The target is the medium/long-chain acyl-CoA thioesterase YigI from Pseudomonadota.

Target sequence: MVRASFAKQGMLQAIGARLVSIEPGQCRIDLPYSDAVSQQQGFFHGGAIGAIGDVAAGYAAYSLMPQGSEVLTVEYKINLVKAARPPLLLAEAQVLRAGRTLTVCRSEVFRVEGSDRELCAVLQATMMRVEPAVR

Starting antibody Fv, numbered sequentially along each chain: VH: EVQLVESGGGLVQPGGSLRLSCAASGFTLSNYQVHWVRKAPGKGLEWVARIRTYDGSTRYADSVKGRFTISADTSKNTAYLQMNSLRAEDTAVYYCSRGRGGEPGALAYWGQGTLVTVSS VL: DIQMTQSPSSLSASVGDRVTITCRASQDIYKFLAWYQEKPGKAPKLLIYSADSLASGVPSRFSGSRSGTDFTLTISSLQPEDFATYYCQQGFGTPWTFGQGTKVEIK

Modelled complex:
């Protein structure tokens, strides 16, 4: 279910993001560096950092929702605490609190080089459960 | 035009020291990583060290760790490799190199190399 | 450390032949693999970066591909100037590591 939904994330597919793992209340997405996600100094663009952090939080929340639900981001705050440099970013999201309608998540985005990893960003996000419209 | 020019190679006895220089032109060293790669006679290429000039972070191959020190002087646009406690197996042509800019993991620009010979 | 196993160690070929050289990484290195050409007395020249991207000024007869941790350099029609030694190199994690090289010789 989550992997099929992820395959339909047009922006994430276009930038080369990958779903690494999904478990109840947890999601990990990685993003290899490419020209598509660059900014002018050769770092990851802040928009790409936000995108993988947000989507990971969304799927962490979605994994706890009833089958047939959809998930929308209501809000998130991001703190860019260190320059996000090549070669790889890893977003790790977890649910902090799952309510009936709203789910609060934390995403952490790390720069990964071989066995080394460094925290680059922290997100707190609020996700809303939505039932799909009848079509 | 991006250029890298190595200098400081030569003949040295085992246990000796040598400092290699890598003079950069056509770009500002402070914005890049600089790498040293060597090729010993009859051997393949071996990555030796790199410095990230913007934060000073250094990494070394296990074969040279504790004996070699990479550094940079951004005011002279020059990187250095200080080689101490030299051994016969350190005999090689030493290349200074730089990546393509933001694209990681590849070395697009190379100097001509400088020969280091360690023999008694 | 990430090991790069390159094969073959050498090969003999004629002008016009299709040549393939393979490289296997000991762990996932994503797309961060480069190919170099080395000729006697000259610095290595970058041919391919990011597994399949052609470096500036490199003829289109050179190409790279990836399948998981297996990487291939292909020369579609070998030319006289292509007789050289070729190296793969992973750039995902330090220490960066090279394959042992493949010498391409005239038959």
């Amino acid at each position: 279910m989550v992997r099929a939904s992820f395959a339909k994330q047009g922006m994430l597919q276009a930038i080369g993001a990958r779903l690494v793992s999904i478990e109840p209340g947890q999601c990990r997405i990685d993003l290899p560096y490419s020209d598509a996600v660059s900014q002018q100094q050769g770092f990851f663009h802040g928009g790409a950092i936000g995108a993988i952090g947000d989507v990971a939080a969304g799927y962490a929340a979605y994994s706890l929702m009833p089958q047939g639900s959809e998930v929308l981001t209501v809000e998130y705050k991001i703190n860019l605490v260190k320059a996000a440099r090549p070669p790889l970013l890893l977003a790790e999201a977890q649910v902090l609190r799952a309510g009936r309608t709203l789910t609060v998540c934390r995403s952490e985005v790390f720069r990964v080089e071989g066995s080394d990893r460094e925290l680059c960003a922290v997100l707190q996000a609020t996700m809303m459960r939505v039932e799909p419209a009848v079509r | 035009e991006v250029q890298l020019v190595e200098s400081g190679g030569g003949l040295v006895q085992p246990g000796g020291s040598l400092r290699l220089s890598c003079a950069a032109s056509g770009f500002t060293l402070s914005n890049y990583q600089v790498h040293w790669v060597r090729k010993a006679p009859g051997k393949g290429l071996e990555w030796v060290a790199r410095i990230r000039t913007y934060d000073g972070s250094t990494r070394y191959a296990d074969s040279v760790k504790g004996r070699f020190t990479i550094s940079a002087d951004t005011s002279k646009n020059t990187a250095y490799l200080q080689m101490n406690s030299l051994r016969a197996e350190d005999t090689a042509v030493y290349y200074c190199s730089r990546g393509r800019g933001g694209e990681p993991g590849a070395l697009a620009y190379w100097g001509q190399g400088t020969l280091v010979t360690v023999s008694s | 450390d990430i090991q790069m196993t390159q094969s073959p160690s050498s090969l003999s070929a004629s002008v016009g032949d299709r040549v393939t050289i393979t490289c296997r990484a000991s762990q996932d290195i994503y797309k961060f693999l480069a190919w170099y050409q080395e000729k006697p007395g000259k610095a290595p020249k970058l041919l391919i970066y990011s597994a399949d991207s052609l470096a500036s000024g490199v003829p289109s007869r050179f190409s790279g591909s990836r399948s998981g941790t297996d990487f291939t350099l292909t020369i579609s029609s070998l030319q006289p100037e292509d007789f050289a030694t070729y190296y793969c190199q992973q750039g995902f994690g330090t220490p960066w590591t090279f394959g042992q090289g493949t010498k391409v010789e005239i038959k």

All structures and effects on binding described here are computed predictions, not measurements.

The first candidate, light G93D, is predicted to weaken binding. The glycine only grazes target E113 and G114, whereas the aspartate rests against G114. Heavy R52 gains a salt bridge to target E113 and heavy E103 meets target Y33, but light F92 loses target P87. That loss, or the added charge near E113, may outweigh the gains.

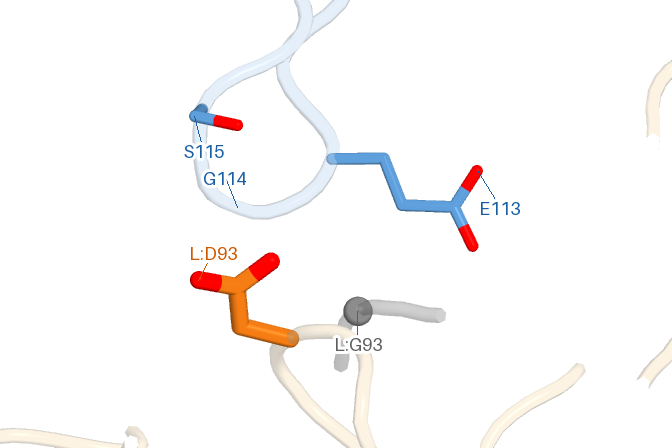
Light G93D beside target E113, G114 and S115, with the old side chain in gray, the new one in orange and target residues in blue. In every panel, a dashed line is a polar contact in that particular model; some don't hold up in repeat predictions, and the text doesn't count them.

Heavy G99D is predicted to be helpful and becomes the parent sequence. Neither residue at this CDR-H3 position makes a steady contact with the target, so the contacts do not explain the gain.

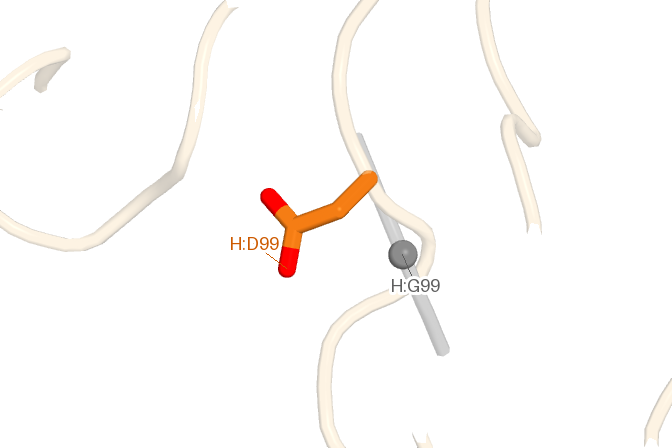
Heavy G99D, with no target residue close enough to be drawn.

Further along the same loop, heavy G102I is predicted to diminish binding sharply. The glycine lightly brushes target Y33, while the isoleucine candidate cannot be placed reliably on the target. A branched side chain may lack room here, or the loop may need glycine's flexibility. The parent sequence is retained.

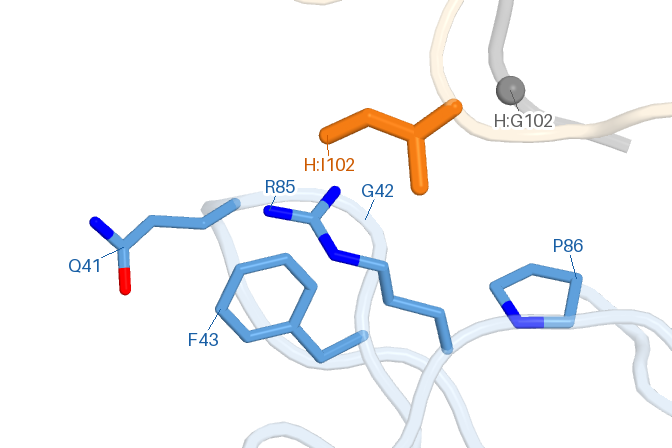
Heavy G102I overlaid on the parent's pose, with target Q41, G42, F43, R85 and P86.

Light T94I, in CDR-L3, is predicted to be harmful and is set aside. The threonine sits at the edge of contact with target E113, and the isoleucine lies against it. A hydrocarbon side chain probably makes a poor neighbor for this carboxylate, which favors water or polar partners.

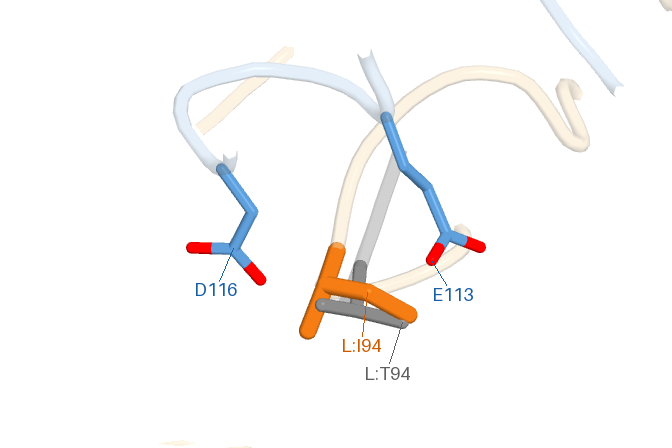
Light T94I beside target E113 and D116.

With light F92K, binding is predicted to weaken greatly. The CDR-L3 phenylalanine lies against target P87, L88 and G114, and its backbone hydrogen-bonds to that of G114. The lysine candidate has no dependable binding orientation, plausibly because a charged, flexible side chain cannot replace a ring on this nonpolar patch.

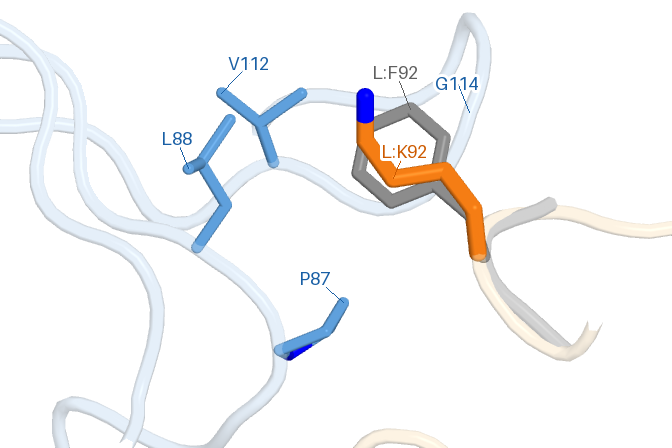
Light F92K overlaid on the parent's pose, with target P87, L88, V112 and G114.

The next candidate, light Y30N, is predicted to be very harmful. The CDR-L1 tyrosine spans target R18, D30, P32 and L88 and forms a hydrogen bond with D30. With asparagine, the arrangement of the complex becomes uncertain. The amide can form hydrogen bonds but probably lacks the ring's reach and surface area.

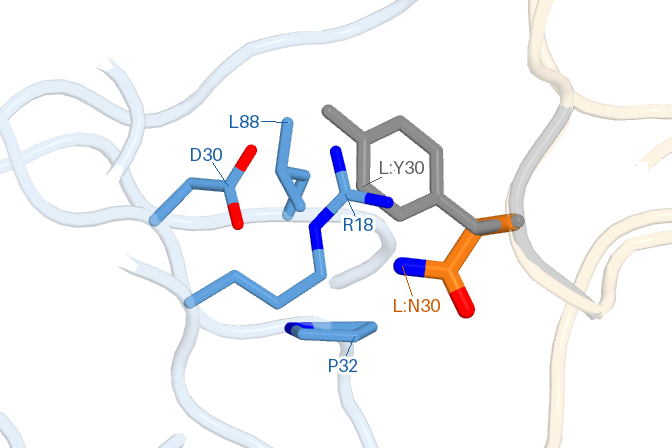
Light Y30N overlaid on the parent's pose, with target R18, D30, P32 and L88.

Light F92Q is predicted to diminish binding severely. The phenylalanine's contacts with target P87, L88 and G114 again give way to an unreliable model of the complex. Since glutamine is neutral, the loss of nonpolar surface is a likelier common cause than lysine's charge.

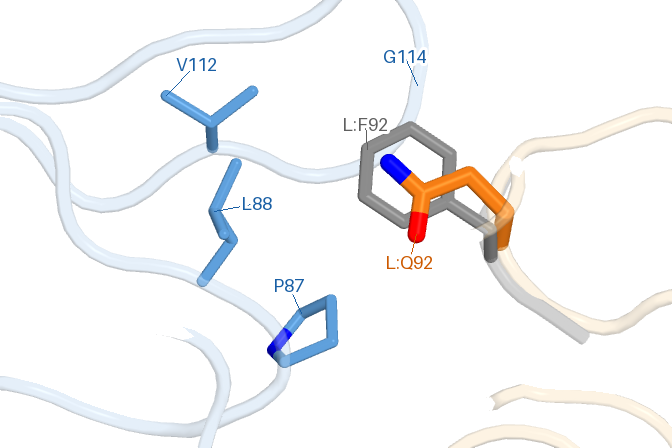
Light F92Q overlaid on the parent's pose, with target P87, L88, V112 and G114.

Substituting glutamate in light Y30E is predicted to weaken binding drastically, and no trustworthy pose emerges. Although a carboxylate could in principle pair with target R18, it could also repel target D30, the tyrosine's hydrogen-bond partner. As with asparagine, there is no ring to cover target P32 and L88.

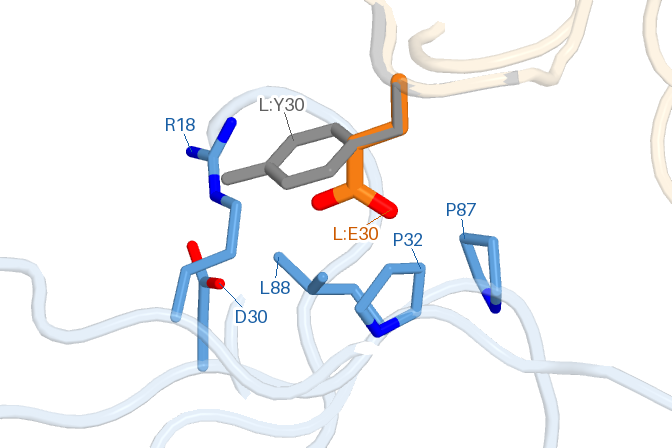
Light Y30E overlaid on the parent's pose, with target R18, D30, P32, P87 and L88.

Light F32Y is predicted to diminish binding. The CDR-L1 phenylalanine rests on target P32 and P87. Tyrosine keeps the P87 contact and adds hydrogen bonds to the backbone of target Y33 and P87, but loses P32. The new bonds may not repay the lost packing and the cost of stripping water from the hydroxyl. The parent sequence still carries only heavy G99D.

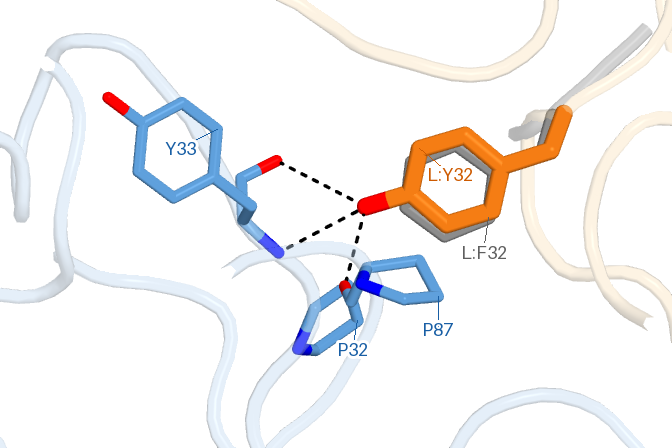
Light F32Y beside target P32, Y33 and P87.

Heavy R52Y is predicted to strengthen binding. The CDR-H2 arginine lies near the similarly charged target R111, whereas the tyrosine forms a hydrogen bond with it. Relief of repulsion is a plausible explanation, even though heavy R59 now lies close to R111. The substitution joins heavy G99D in the parent sequence.

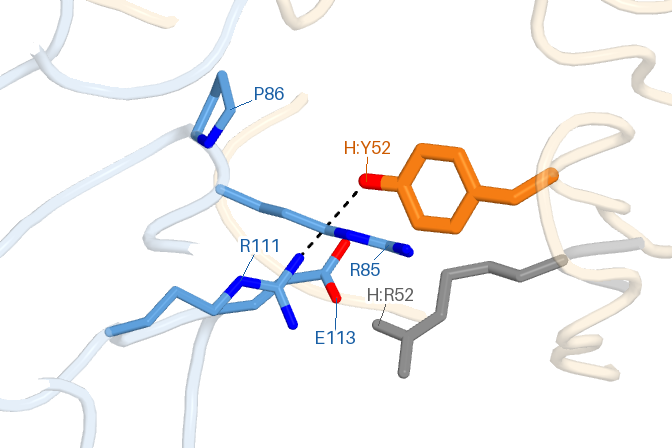
Heavy R52Y beside target R85, P86, R111 and E113.

Light Y30A is predicted to do substantial harm to binding. In the current parent sequence, the tyrosine lies against target R18, D30 and L88 and keeps its hydrogen bond to D30. The alanine candidate has no well-defined pose, suggesting that removing the ring and hydroxyl is damaging even when no polar group takes their place.

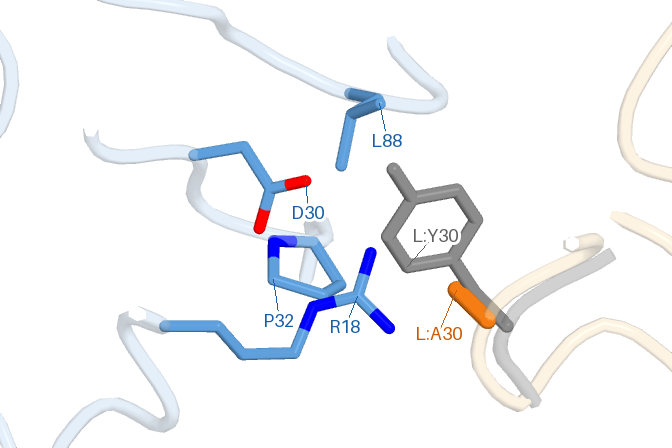
Light Y30A beside target R18, D30, P32 and L88.

Light V30, introduced by the substitution Y30V, is likewise predicted to weaken binding greatly. The valine touches target P32 but makes none of the tyrosine's contacts with target R18, D30 and L88. Hydrophobicity alone appears insufficient, and the substitutions at this position together point to a need for tyrosine's size, perhaps also its hydroxyl.

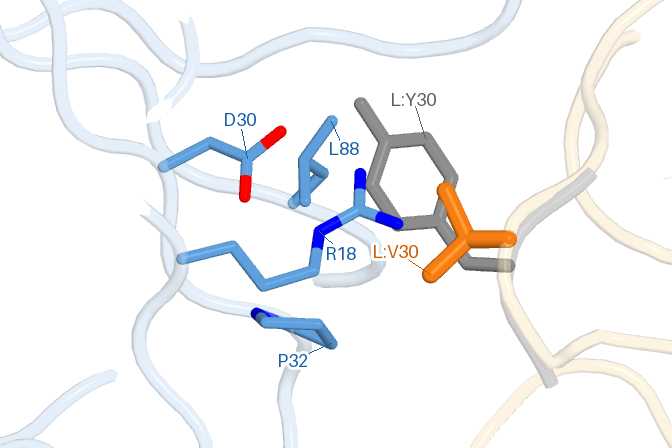
Light Y30V beside target R18, D30, P32 and L88.

Heavy Q33E, in CDR-H1, is predicted to boost binding and is carried forward. The glutamine has no consistent partner on the target, while the similarly sized glutamate forms a salt bridge with target R85. This pairing probably outweighs the new proximity of heavy R50 to the same positive charge.

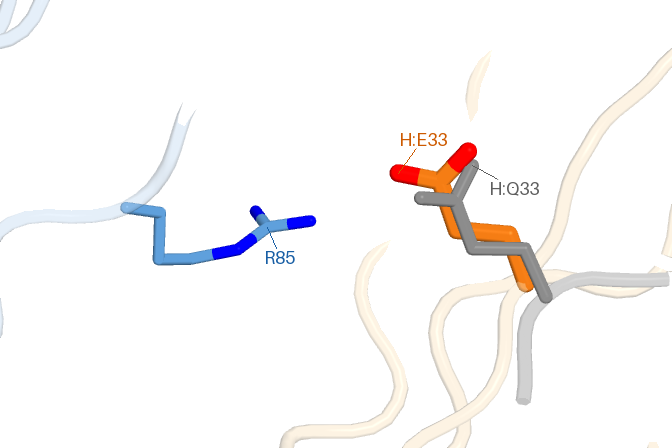
Heavy Q33E beside target R85.

Light F92M is predicted to weaken binding, though less than lysine or glutamine at this position. Methionine preserves the packing against target P87 and L88 and the backbone hydrogen bond to target G114, but no longer lies against G114 as phenylalanine does. A nonpolar chain appears to replace the ring only in part, and the parent sequence is kept.

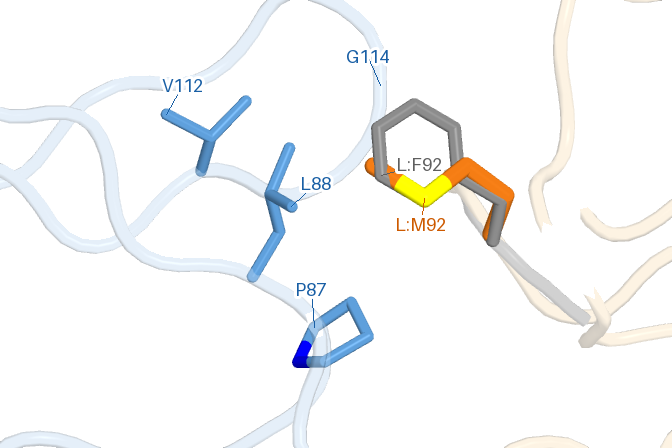
Light F92M beside target P87, L88, V112 and G114.

The best design combines heavy Q33E, R52Y and G99D with the original light chain. It has a confidently modelled interface and is predicted to bind far more strongly than the starting antibody.

Final sequence: VH: EVQLVESGGGLVQPGGSLRLSCAASGFTLSNYEVHWVRKAPGKGLEWVARIYTYDGSTRYADSVKGRFTISADTSKNTAYLQMNSLRAEDTAVYYCSRDRGGEPGALAYWGQGTLVTVSS VL: DIQMTQSPSSLSASVGDRVTITCRASQDIYKFLAWYQEKPGKAPKLLIYSADSLASGVPSRFSGSRSGTDFTLTISSLQPEDFATYYCQQGFGTPWTFGQGTKVEIK

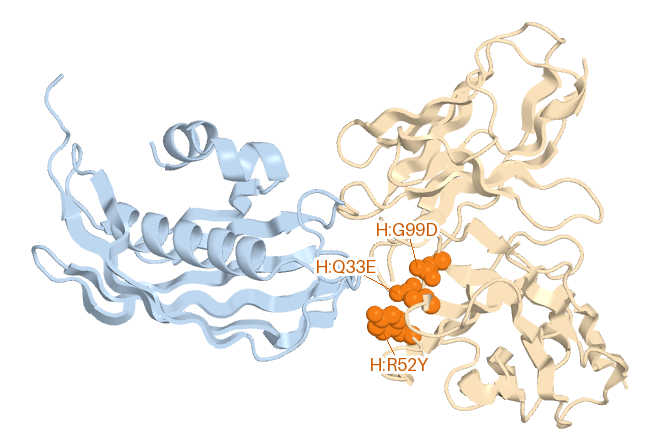
The whole final complex, with the target in pale blue, the binder in pale orange and the side chains that differ from the start as orange spheres.

The predictions favor aromatic light-chain residues over the surface around target P32, P87 and L88. Tyrosine is preferred at light 30, where it also hydrogen-bonds to target D30, and phenylalanine at light 32 and 92. On the heavy chain, they favor side chains suited to target R85 and R111: glutamate at 33 and tyrosine rather than arginine at 52. In the final model, heavy Y52 rests against target R85 instead of hydrogen-bonding to R111. Aspartate at heavy 99 is also favored, for reasons the contacts do not reveal.

The modelled interface further includes salt bridges from heavy R50, heavy R59 and light D28 to target E113, D116 and R18, respectively, and packing of heavy P104 against target Y33, P86 and P87, although these binder positions are untested. The predictions argue against small or charged residues or asparagine at light 30, polar residues or methionine at light 92, an added hydroxyl at light 32, aspartate at light 93, and isoleucine at light 94 or heavy 102.